# Side-chain replacements in a minibinder against a gammaproteobacterial transposase

The target is a transposase from Gammaproteobacteria, possibly a single domain of it: MENIALIGIDLGKNSFHIHCQDRRGKAVYRKKFTRPKLIEFLATCPATTIAMEACGGSHFMARKLEELGHSPKLISPQFVRPFVKSNKNDFVDAEAICEAASRPSMRFVQPRTESQ

The starting design is a 68-residue minibinder: QNPSALVYKLDPYRVLMIFFDKKGRVVRRGIKLFKTRREQKRFARNLARIGKEFYEGPIEIKEKDPNQ

Backbone model:
């Protein structure tokens, strides 16, 4: 379980759902966190690639995750939507984010800086 | 005032982290390894800064060896 190579994070209003995969793309871990608990987990987690949909909240989170040593990747929502399966569980969006991030031709959005 | 975490710089390349709940109970521990002293110092500083944005209690940085 400790061989995580990719984490997809679905940023909810008050909760964060993660879907974690190994190098082979196999799901190895899923959990719902509050924001402080998510930071706690990611601070103790080895450096890894973390994918999120691009939005104002994810740009802020990406900057914090870089400070913790991770490699954030932001994906425009229109490119995640095709991988979303039925809405039968709360981790579907996080899994779709991982699927989109795994595509060889995926173009990632640059995280915005707060300079100025 | 209860800290949200204690961060120990065990040596130039290792940090021990201990996180607490609101009642002061340990809820997570971890050791993080770094390739350089600069990366270790930067991580500890960054975690403390992030803690001000996300936690009620402070993140306290310590230099002492917990085995001493």
């Amino acid at each position: 379980m400790e061989n995580i190579a990719l984490i997809g994070i679905d940023l909810g209003k008050n909760s964060f759902h993660i879907h974690c995969q190994d190098r082979r793309g196999k799901a190895v871990y899923r959990k719902k966190f509050t924001r402080p608990k998510l930071i706690e987990f990611l601070a103790t987690c080895p450096a890894t690639t973390i994918a999120m949909e691009a939005c104002g909240g994810s740009h802020f989170m990406a900057r914090k995750l870089e400070e913790l040593g991770h490699s954030p990747k932001l994906i425009s929502p229109q490119f995640v939507r095709p991988f979303v399966k039925s809405n039968k569980n709360d981790f579907v969006d996080a899994e779709a984010i991982c699927e989109a991030a795994s595509r060889p031709s995926m173009r990632f959005v640059q995280p915005r800086t707060e300079s100025q | 005032q209860n800290p949200s975490a204690l961060v120990y710089k065990l040596d130039p390349y290792r940090v021990l982290m201990i996180f607490f709940d609101k009642k002061g109970r340990v809820v997570r521990r971890g050791i993080k390894l770094f390739k350089t002293r600069r990366e270790q110092k930067r991580f500890a500083r960054n975690l403390a800064r992030i803690g001000k944005e996300f936690y009620e209690g402070p993140i306290e940085i310590k230099e002492k060896d917990p085995n001493q």

The site is a largely helical surface of the target, where nonpolar Pro36, Ile39, Ala43, Phe60 and Leu68 lie among charged Arg35, Glu40, Lys64 and Glu67. The binder's second and third strands cover the area around target Glu40 and Thr44. Its first helix runs past target Lys64, Glu67 and Leu68, and the loop that follows reaches target Pro36.

All structures and effects on binding described here are computed, and none has been tested by experiment. Each candidate is made from the running best and compared with it.

## V27S

V27S ranks higher than the starting design and becomes the running best. On the binder's third strand, Val27 only grazes target Lys37 and Glu40, whereas Ser27 forms hydrogen bonds with both. A small hydroxyl group probably suits this charged edge better than valine's methyl groups do.

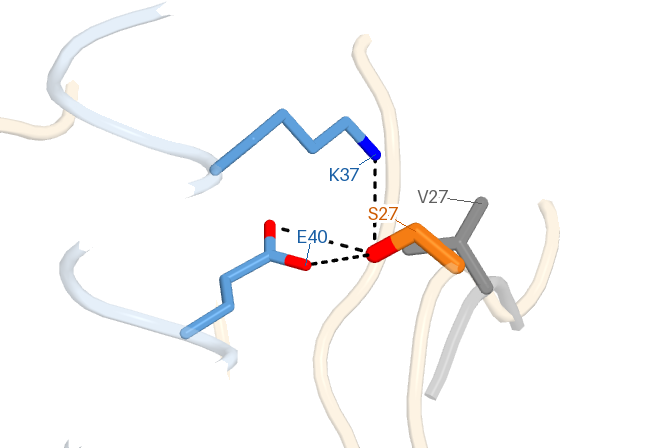
V27S is shown with the old side chain in gray, the new one in orange, and target Lys37 and Glu40 in blue. Each close-up shows one of several predicted models, with close polar atoms joined by dashes; the text follows the consensus of the predictions, so the two can differ.

## R29Y/F43W

R29Y/F43W comes out far behind in the prediction. In the running best, Arg29 on the third strand brushes target Thr44, and Phe43 on the first helix rests against target Ala43 and Leu68. The candidate cannot be placed reliably on the target, so its contacts are unknown. Tryptophan may be too bulky here, but either replacement could be responsible.

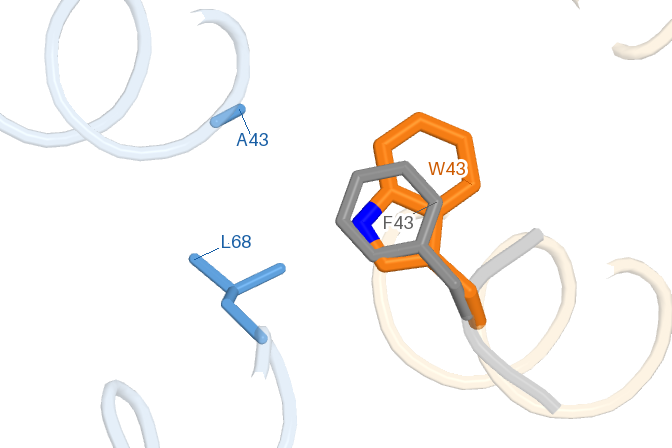
Binder replacement F43W is shown with target Ala43 and Leu68.

## M17L/E53Y

Combining M17L with E53Y is expected to hurt greatly. Met17 on the binder's second strand lies against target Ala43 and Thr44, while Glu53 on its first helix forms a salt bridge with target Lys64. The candidate has no dependable modelled arrangement. Leucine branches where methionine is slender, and tyrosine lacks the charge for a salt bridge, so both could contribute.

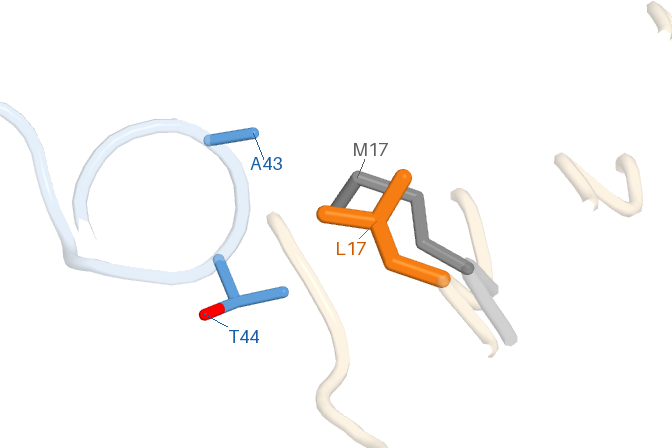
M17L is shown near target Ala43 and Thr44, with the candidate laid onto the earlier design's pose.

## Y55L/E56P

Y55L/E56P comes out ahead in the prediction, and both loop replacements are carried forward with Ser27. Binder Tyr55 lies against target Pro36, Ile39 and Glu40 and hydrogen-bonds to the backbone of Pro36 and Glu40. Leu55 keeps only the nonpolar contact with Pro36, but binder Pro56 now meets that residue too, where Glu56 has no steady partner.

Nearby, binder Ile50 gains contact with target Ile39, and binder Phe54 with target Met61. A closer nonpolar fit, perhaps with a stiffer loop, seems to outweigh the lost hydrogen bonds, although neither replacement can be credited alone.

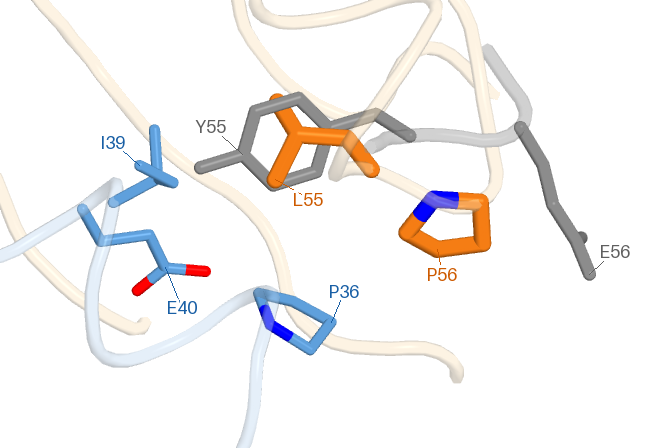
Y55L/E56P is shown with target Pro36, Ile39 and Glu40.

## R28W

With R28W the design ranks lower, so Arg28 stays. This third-strand arginine stretches across target Glu40, Phe41 and Thr44, while tryptophan keeps only Thr44. Binder Leu55 gains target Ile39, but binder Met17 loses target Ala43 and binder Phe54 loses target Met61. A flexible chain may follow this surface more closely than a broad, rigid ring.

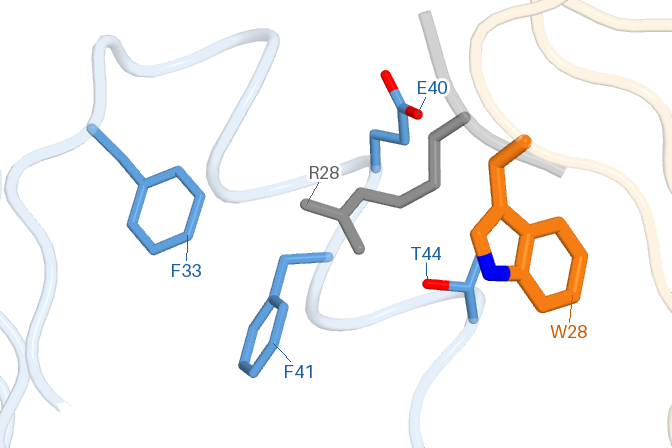
R28W appears beside target Phe33, Glu40, Phe41 and Thr44.

## I31T/E53D

I31T/E53D is expected to help and becomes the running best. Neither isoleucine nor threonine at third-strand position 31 makes steady contact with the target. Going into this comparison, binder Glu53 touches target Phe60 and has a backbone hydrogen bond with target Arg35, but no longer shows its earlier salt bridge to target Lys64.

Asp53 keeps those contacts and restores the bridge, and binder Leu55 gains target Ile39. The shorter acid plausibly positions its charge better, though an indirect contribution from Thr31 cannot be excluded.

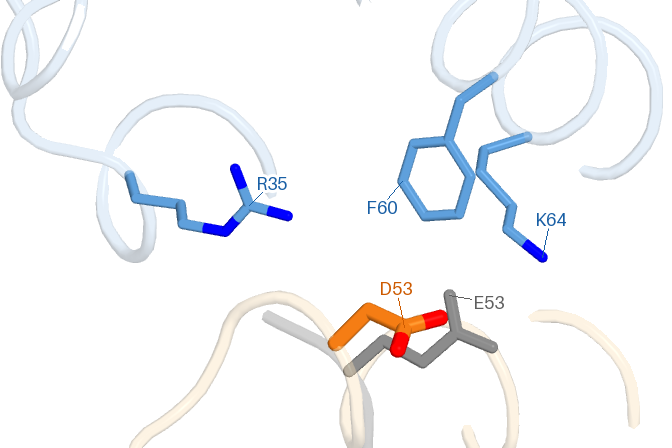
E53D is shown with target Arg35, Phe60 and Lys64.

## M17F/K32Y

The M17F/K32Y candidate ranks far lower and is set aside. In the running best, Met17 covers target Ala43 and Thr44, and third-strand Lys32 hydrogen-bonds to the backbone of target Ala43 and Cys45. The modelled complex is too uncertain to show what the new rings do. They may crowd a patch that accommodates flexible chains, but their effects cannot be separated.

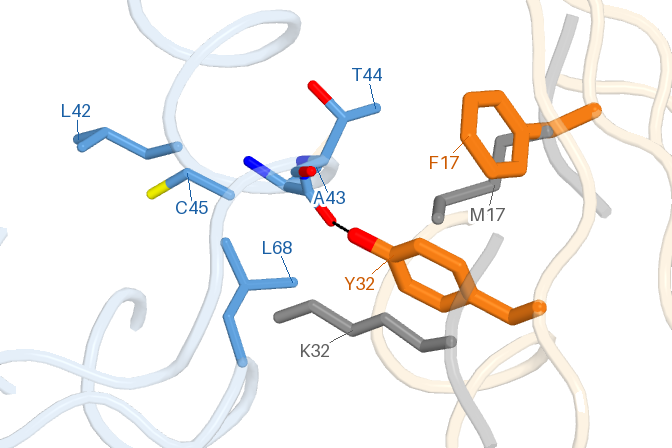
M17F/K32Y is shown with target Leu42, Ala43, Thr44, Cys45 and Leu68.

## R28L/I50R

R28L/I50R falls far behind in the prediction. Binder Leu28 retains target Glu40 and Thr44 but loses Phe41. On the binder's first helix, Ile50 sits among target Ile39, Lys64 and Leu68. Arg50 leaves the nonpolar partners and forms a salt bridge with target Glu67, while bringing its positive charge close to that of Lys64.

The binder also loses the Asp53 backbone hydrogen bond to target Arg35 and loop contacts with target Pro36 and Ile39. The new salt bridge apparently cannot make up for the disruption.

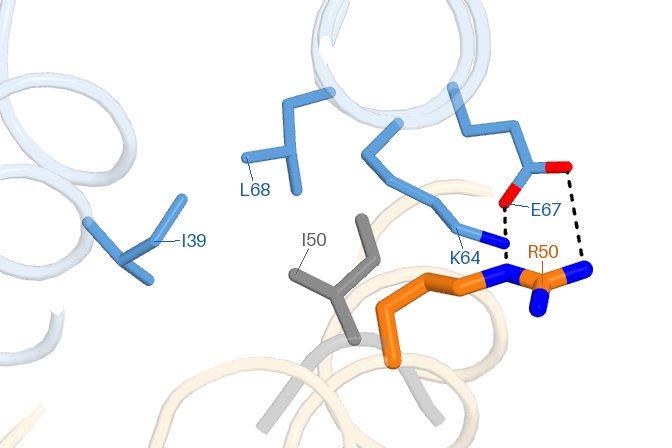
I50R appears among target Ile39, Lys64, Glu67 and Leu68.

## I50V/L55G

I50V/L55G ranks lower than the running best. Binder Val50 keeps target Lys64 and Leu68 but exchanges Ile39 for Glu67. Binder Gly55 only skims target Ile39, where leucine contacts both it and Pro36.

The neighbours adjust: binder Pro56 reaches target Ile39, the backbone hydrogen bond with target Arg35 passes from binder Asp53 to Phe54, and Asp53 loses target Phe60. Reduced nonpolar coverage and a looser loop are both plausible costs.

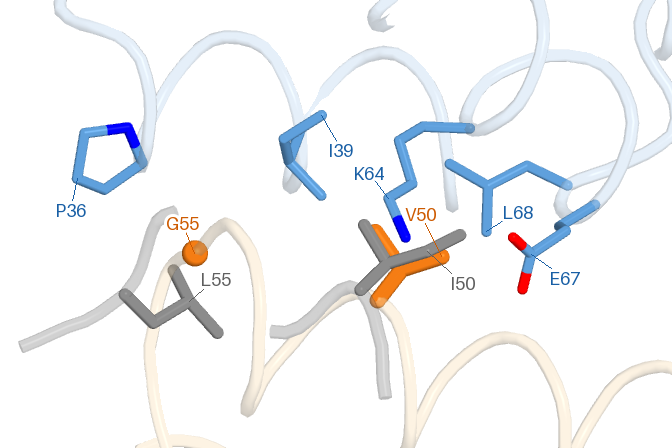
I50V/L55G is shown with target Pro36, Ile39, Lys64, Glu67 and Leu68.

## K32M/I50F

Together, K32M and I50F are expected to hurt substantially. Binder Met32 cannot donate lysine's hydrogen bonds to the backbone of target Ala43 and Cys45, and makes only glancing contact there. Binder Phe50 keeps isoleucine's partners, yet binder Leu47 loses target Leu68 and binder Leu55 loses target Ile39. Binder Arg49 also approaches the like charge of target Lys64. The larger ring may displace its neighbours, though its effect is not isolated.

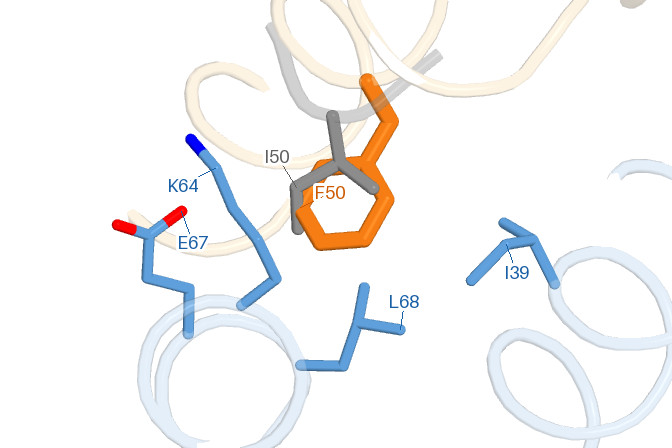
I50F is shown with target Ile39, Lys64, Glu67 and Leu68.

## L55I

L55I comes out behind in the prediction, so the loop keeps leucine. Both side chains lie against target Pro36 and Ile39, and the contacts do not explain the difference. Isoleucine's branch next to the backbone might suit this loop less well.

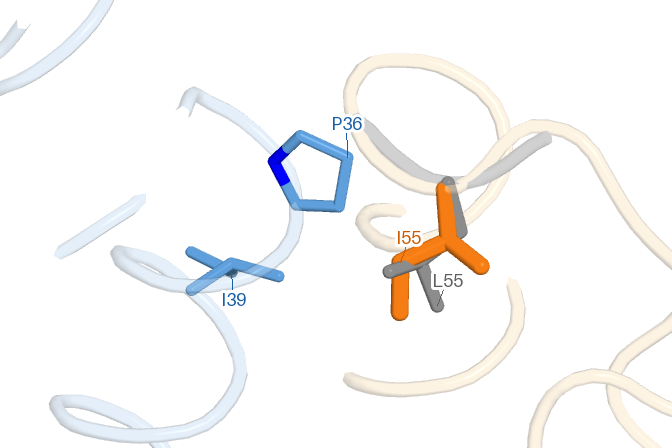
L55I appears beside target Pro36 and Ile39.

## F19Y/R49K

The design ranks lower with F19Y/R49K. On the binder's second strand, Tyr19 meets target Glu40 and Thr44 just as Phe19 does. On the first helix, the Arg49 salt bridge to target Glu67 gives way to a faint contact from Lys49, and binder Leu55 loses target Ile39. Lysine's shorter reach is a reasonable explanation, but the added hydroxyl on Tyr19 may also matter.

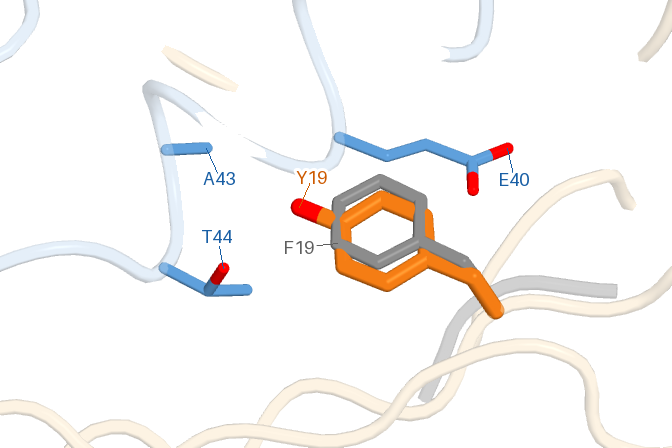
F19Y is shown with target Glu40, Ala43 and Thr44.

## N46K/D53Q

N46K/D53Q is expected to hurt, and neither helix replacement is kept. Binder Lys46 still touches target Glu67 but lacks asparagine's hydrogen bond to its backbone. Binder Gln53 stays against target Phe60, loses the backbone hydrogen bond with Arg35, and offers Lys64 a neutral hydrogen bond in place of a salt bridge.

Binder Leu47 and Leu55 also lose target Leu68 and Ile39, respectively. The original polar contacts may help to seat the nonpolar side chains around them.

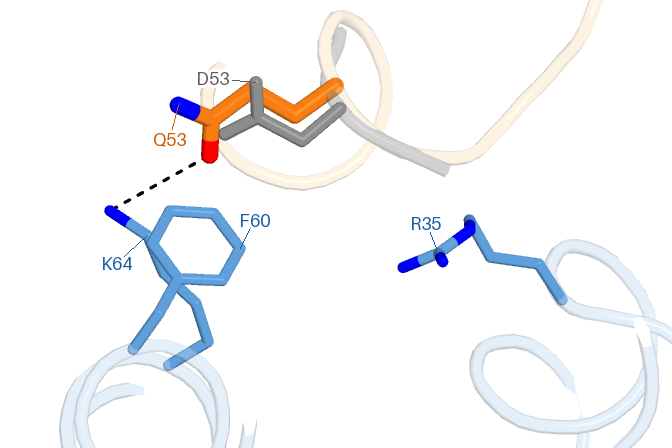
D53Q is shown with target Arg35, Phe60 and Lys64.

## R28K/K32L

R28K/K32L ranks about level with the running best, which stays unchanged. Binder Lys28 keeps target Glu40 and Thr44 but not Phe41. Binder Leu32 trades lysine's hydrogen bonds to the target backbone for contact with target Pro46.

Binder Ile50 shifts from target Ile39 to Glu67, while binder Phe19 and Phe54 lose target Thr44 and Phe60, respectively. The contacts do not readily explain an even result, but it suggests that the Lys32 hydrogen bonds are dispensable in this combination.

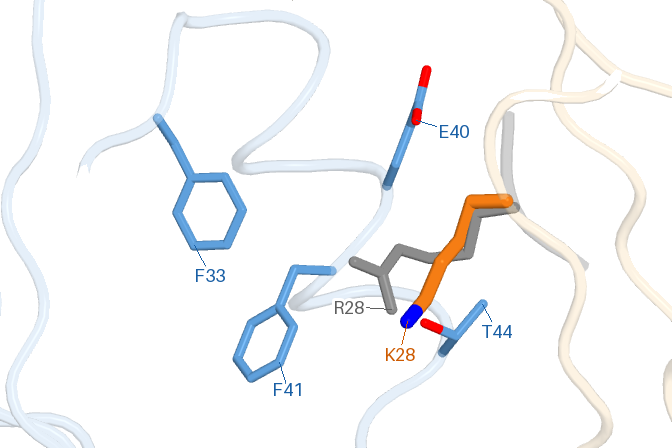
R28K appears beside target Phe33, Glu40, Phe41 and Thr44.

## F43G

F43G ranks lower and is not carried forward. The ring of binder Phe43 rests on target Leu68, whereas glycine makes no lasting contact. Binder Leu47 also loses Leu68, and the hydrogen bonding of binder Lys32 moves from the backbone of target Ala43 and Cys45 to that of Leu68. The ring probably supports its neighbours, and glycine may also destabilize the helix.

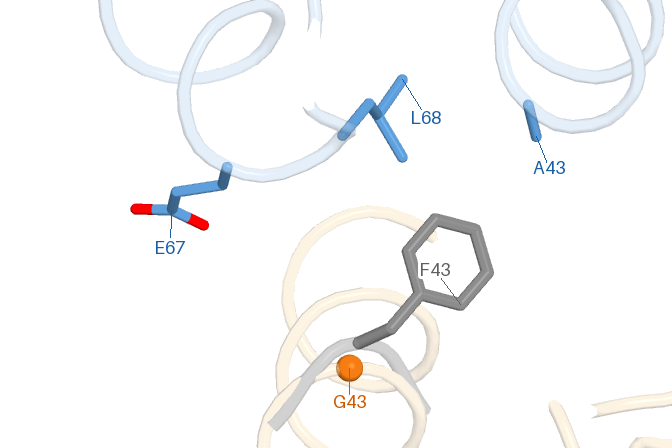
Binder replacement F43G is shown with target Ala43, Glu67 and Leu68.

## F19R/R28L

The prediction puts F19R/R28L far behind. Binder Phe19 and Arg28 normally lie over target Glu40 and Thr44, with Arg28 also reaching Phe41. No trustworthy placement emerges for the candidate. Losing the aromatic surface may matter, but both candidates containing R28L fare badly, so Arg19 cannot take the blame alone.

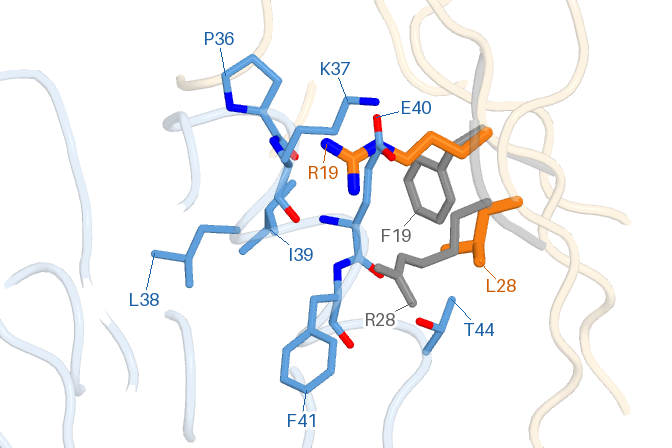
F19R/R28L is shown along target Pro36 to Phe41 and Thr44, with the candidate laid onto the earlier design's pose.

## L47Y

On its own, L47Y ranks far lower. Leucine and tyrosine at this first-helix position both contact target Ala43 and Leu68, so the visible losses are elsewhere. Binder Ser27 loses its hydrogen bond to target Glu40, and binder Arg28 loses target Thr44, which binder Lys32 now touches. The longer, more polar side chain may fit this nonpolar spot poorly and shift the way the third strand sits.

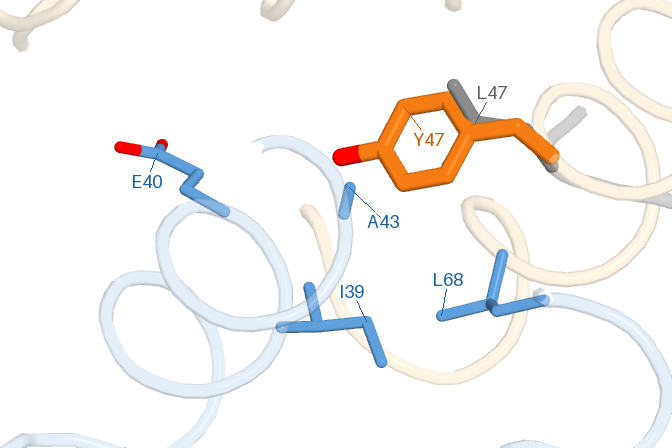
L47Y is shown with target Ile39, Glu40, Ala43 and Leu68.

## F43R/D53Q

F43R/D53Q is expected to hurt severely. Binder Phe43 lies against target Leu68, but Arg43 only skirts target Glu67, Leu68 and Gly69. Binder Gln53 hydrogen-bonds to target Lys64 without aspartate's salt bridge or its contacts with Arg35 and Phe60, and binder Ile50 loses target Ile39. The drop exceeds that of N46K/D53Q, which hints that arginine is a poor substitute for the ring, although neither candidate isolates a replacement.

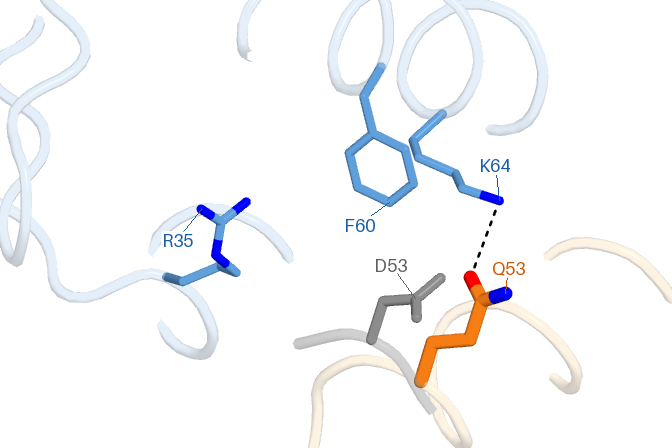
D53Q appears beside target Arg35, Phe60 and Lys64.

## V27S/I31T/E53D/Y55L/E56P

The best design overall carries these replacements and ranks far higher than the start: QNPSALVYKLDPYRVLMIFFDKKGRVSRRGTKLFKTRREQKRFARNLARIGKDFLPGPIEIKEKDPNQ

Its interface is predicted with confidence. The changes that touch the target lie around a retained nonpolar centre on the binder's first helix.

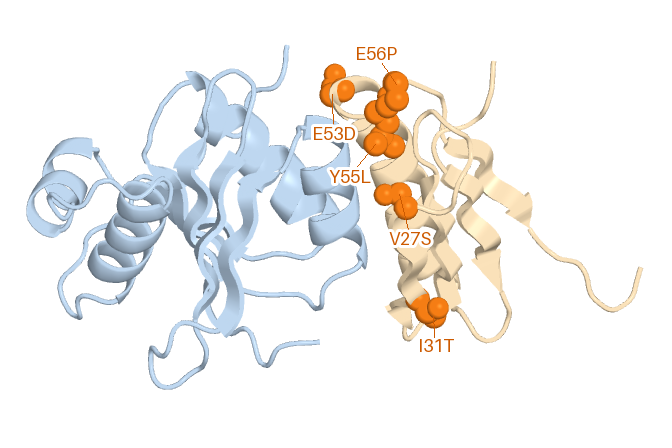
The whole final complex is shown with the target in pale blue, the binder in pale orange, and the side chains that differ from the start as orange spheres.

## What this target wants from a binder

The predictions favor closely fitted nonpolar side chains over target Ile39, Ala43 and Leu68, supplied by binder Phe43, Leu47 and Ile50. Binder Phe54, which is never varied, extends this surface to target Phe60 and Met61. In the loop, Leu55 with Pro56 is the preferred pairing against target Pro36. On the strands, Met17, Phe19 and a long, flexible Arg28 cover the area around target Thr44.

At the edges, the predictions favor polar groups of suitable reach: binder Ser27 for target Glu40, binder Asp53 for target Lys64, and binder Asn46 and Arg49 for the backbone and charge of target Glu67. Binder Lys32 appears more negotiable, at least as leucine alongside Lys28.

The clearest things to avoid in the binder, each ranked alone, are tyrosine at 47 above all, then tryptophan at 28, glycine at 43 and isoleucine at 55. Paired replacements argue less directly against changing the size or charge of Ile50, replacing Met17, putting arginine at 19 or 43, or removing the acid at 53. Keeping the same contact partners does not ensure the same predicted affinity, so side-chain length and branching deserve as much attention as chemical class.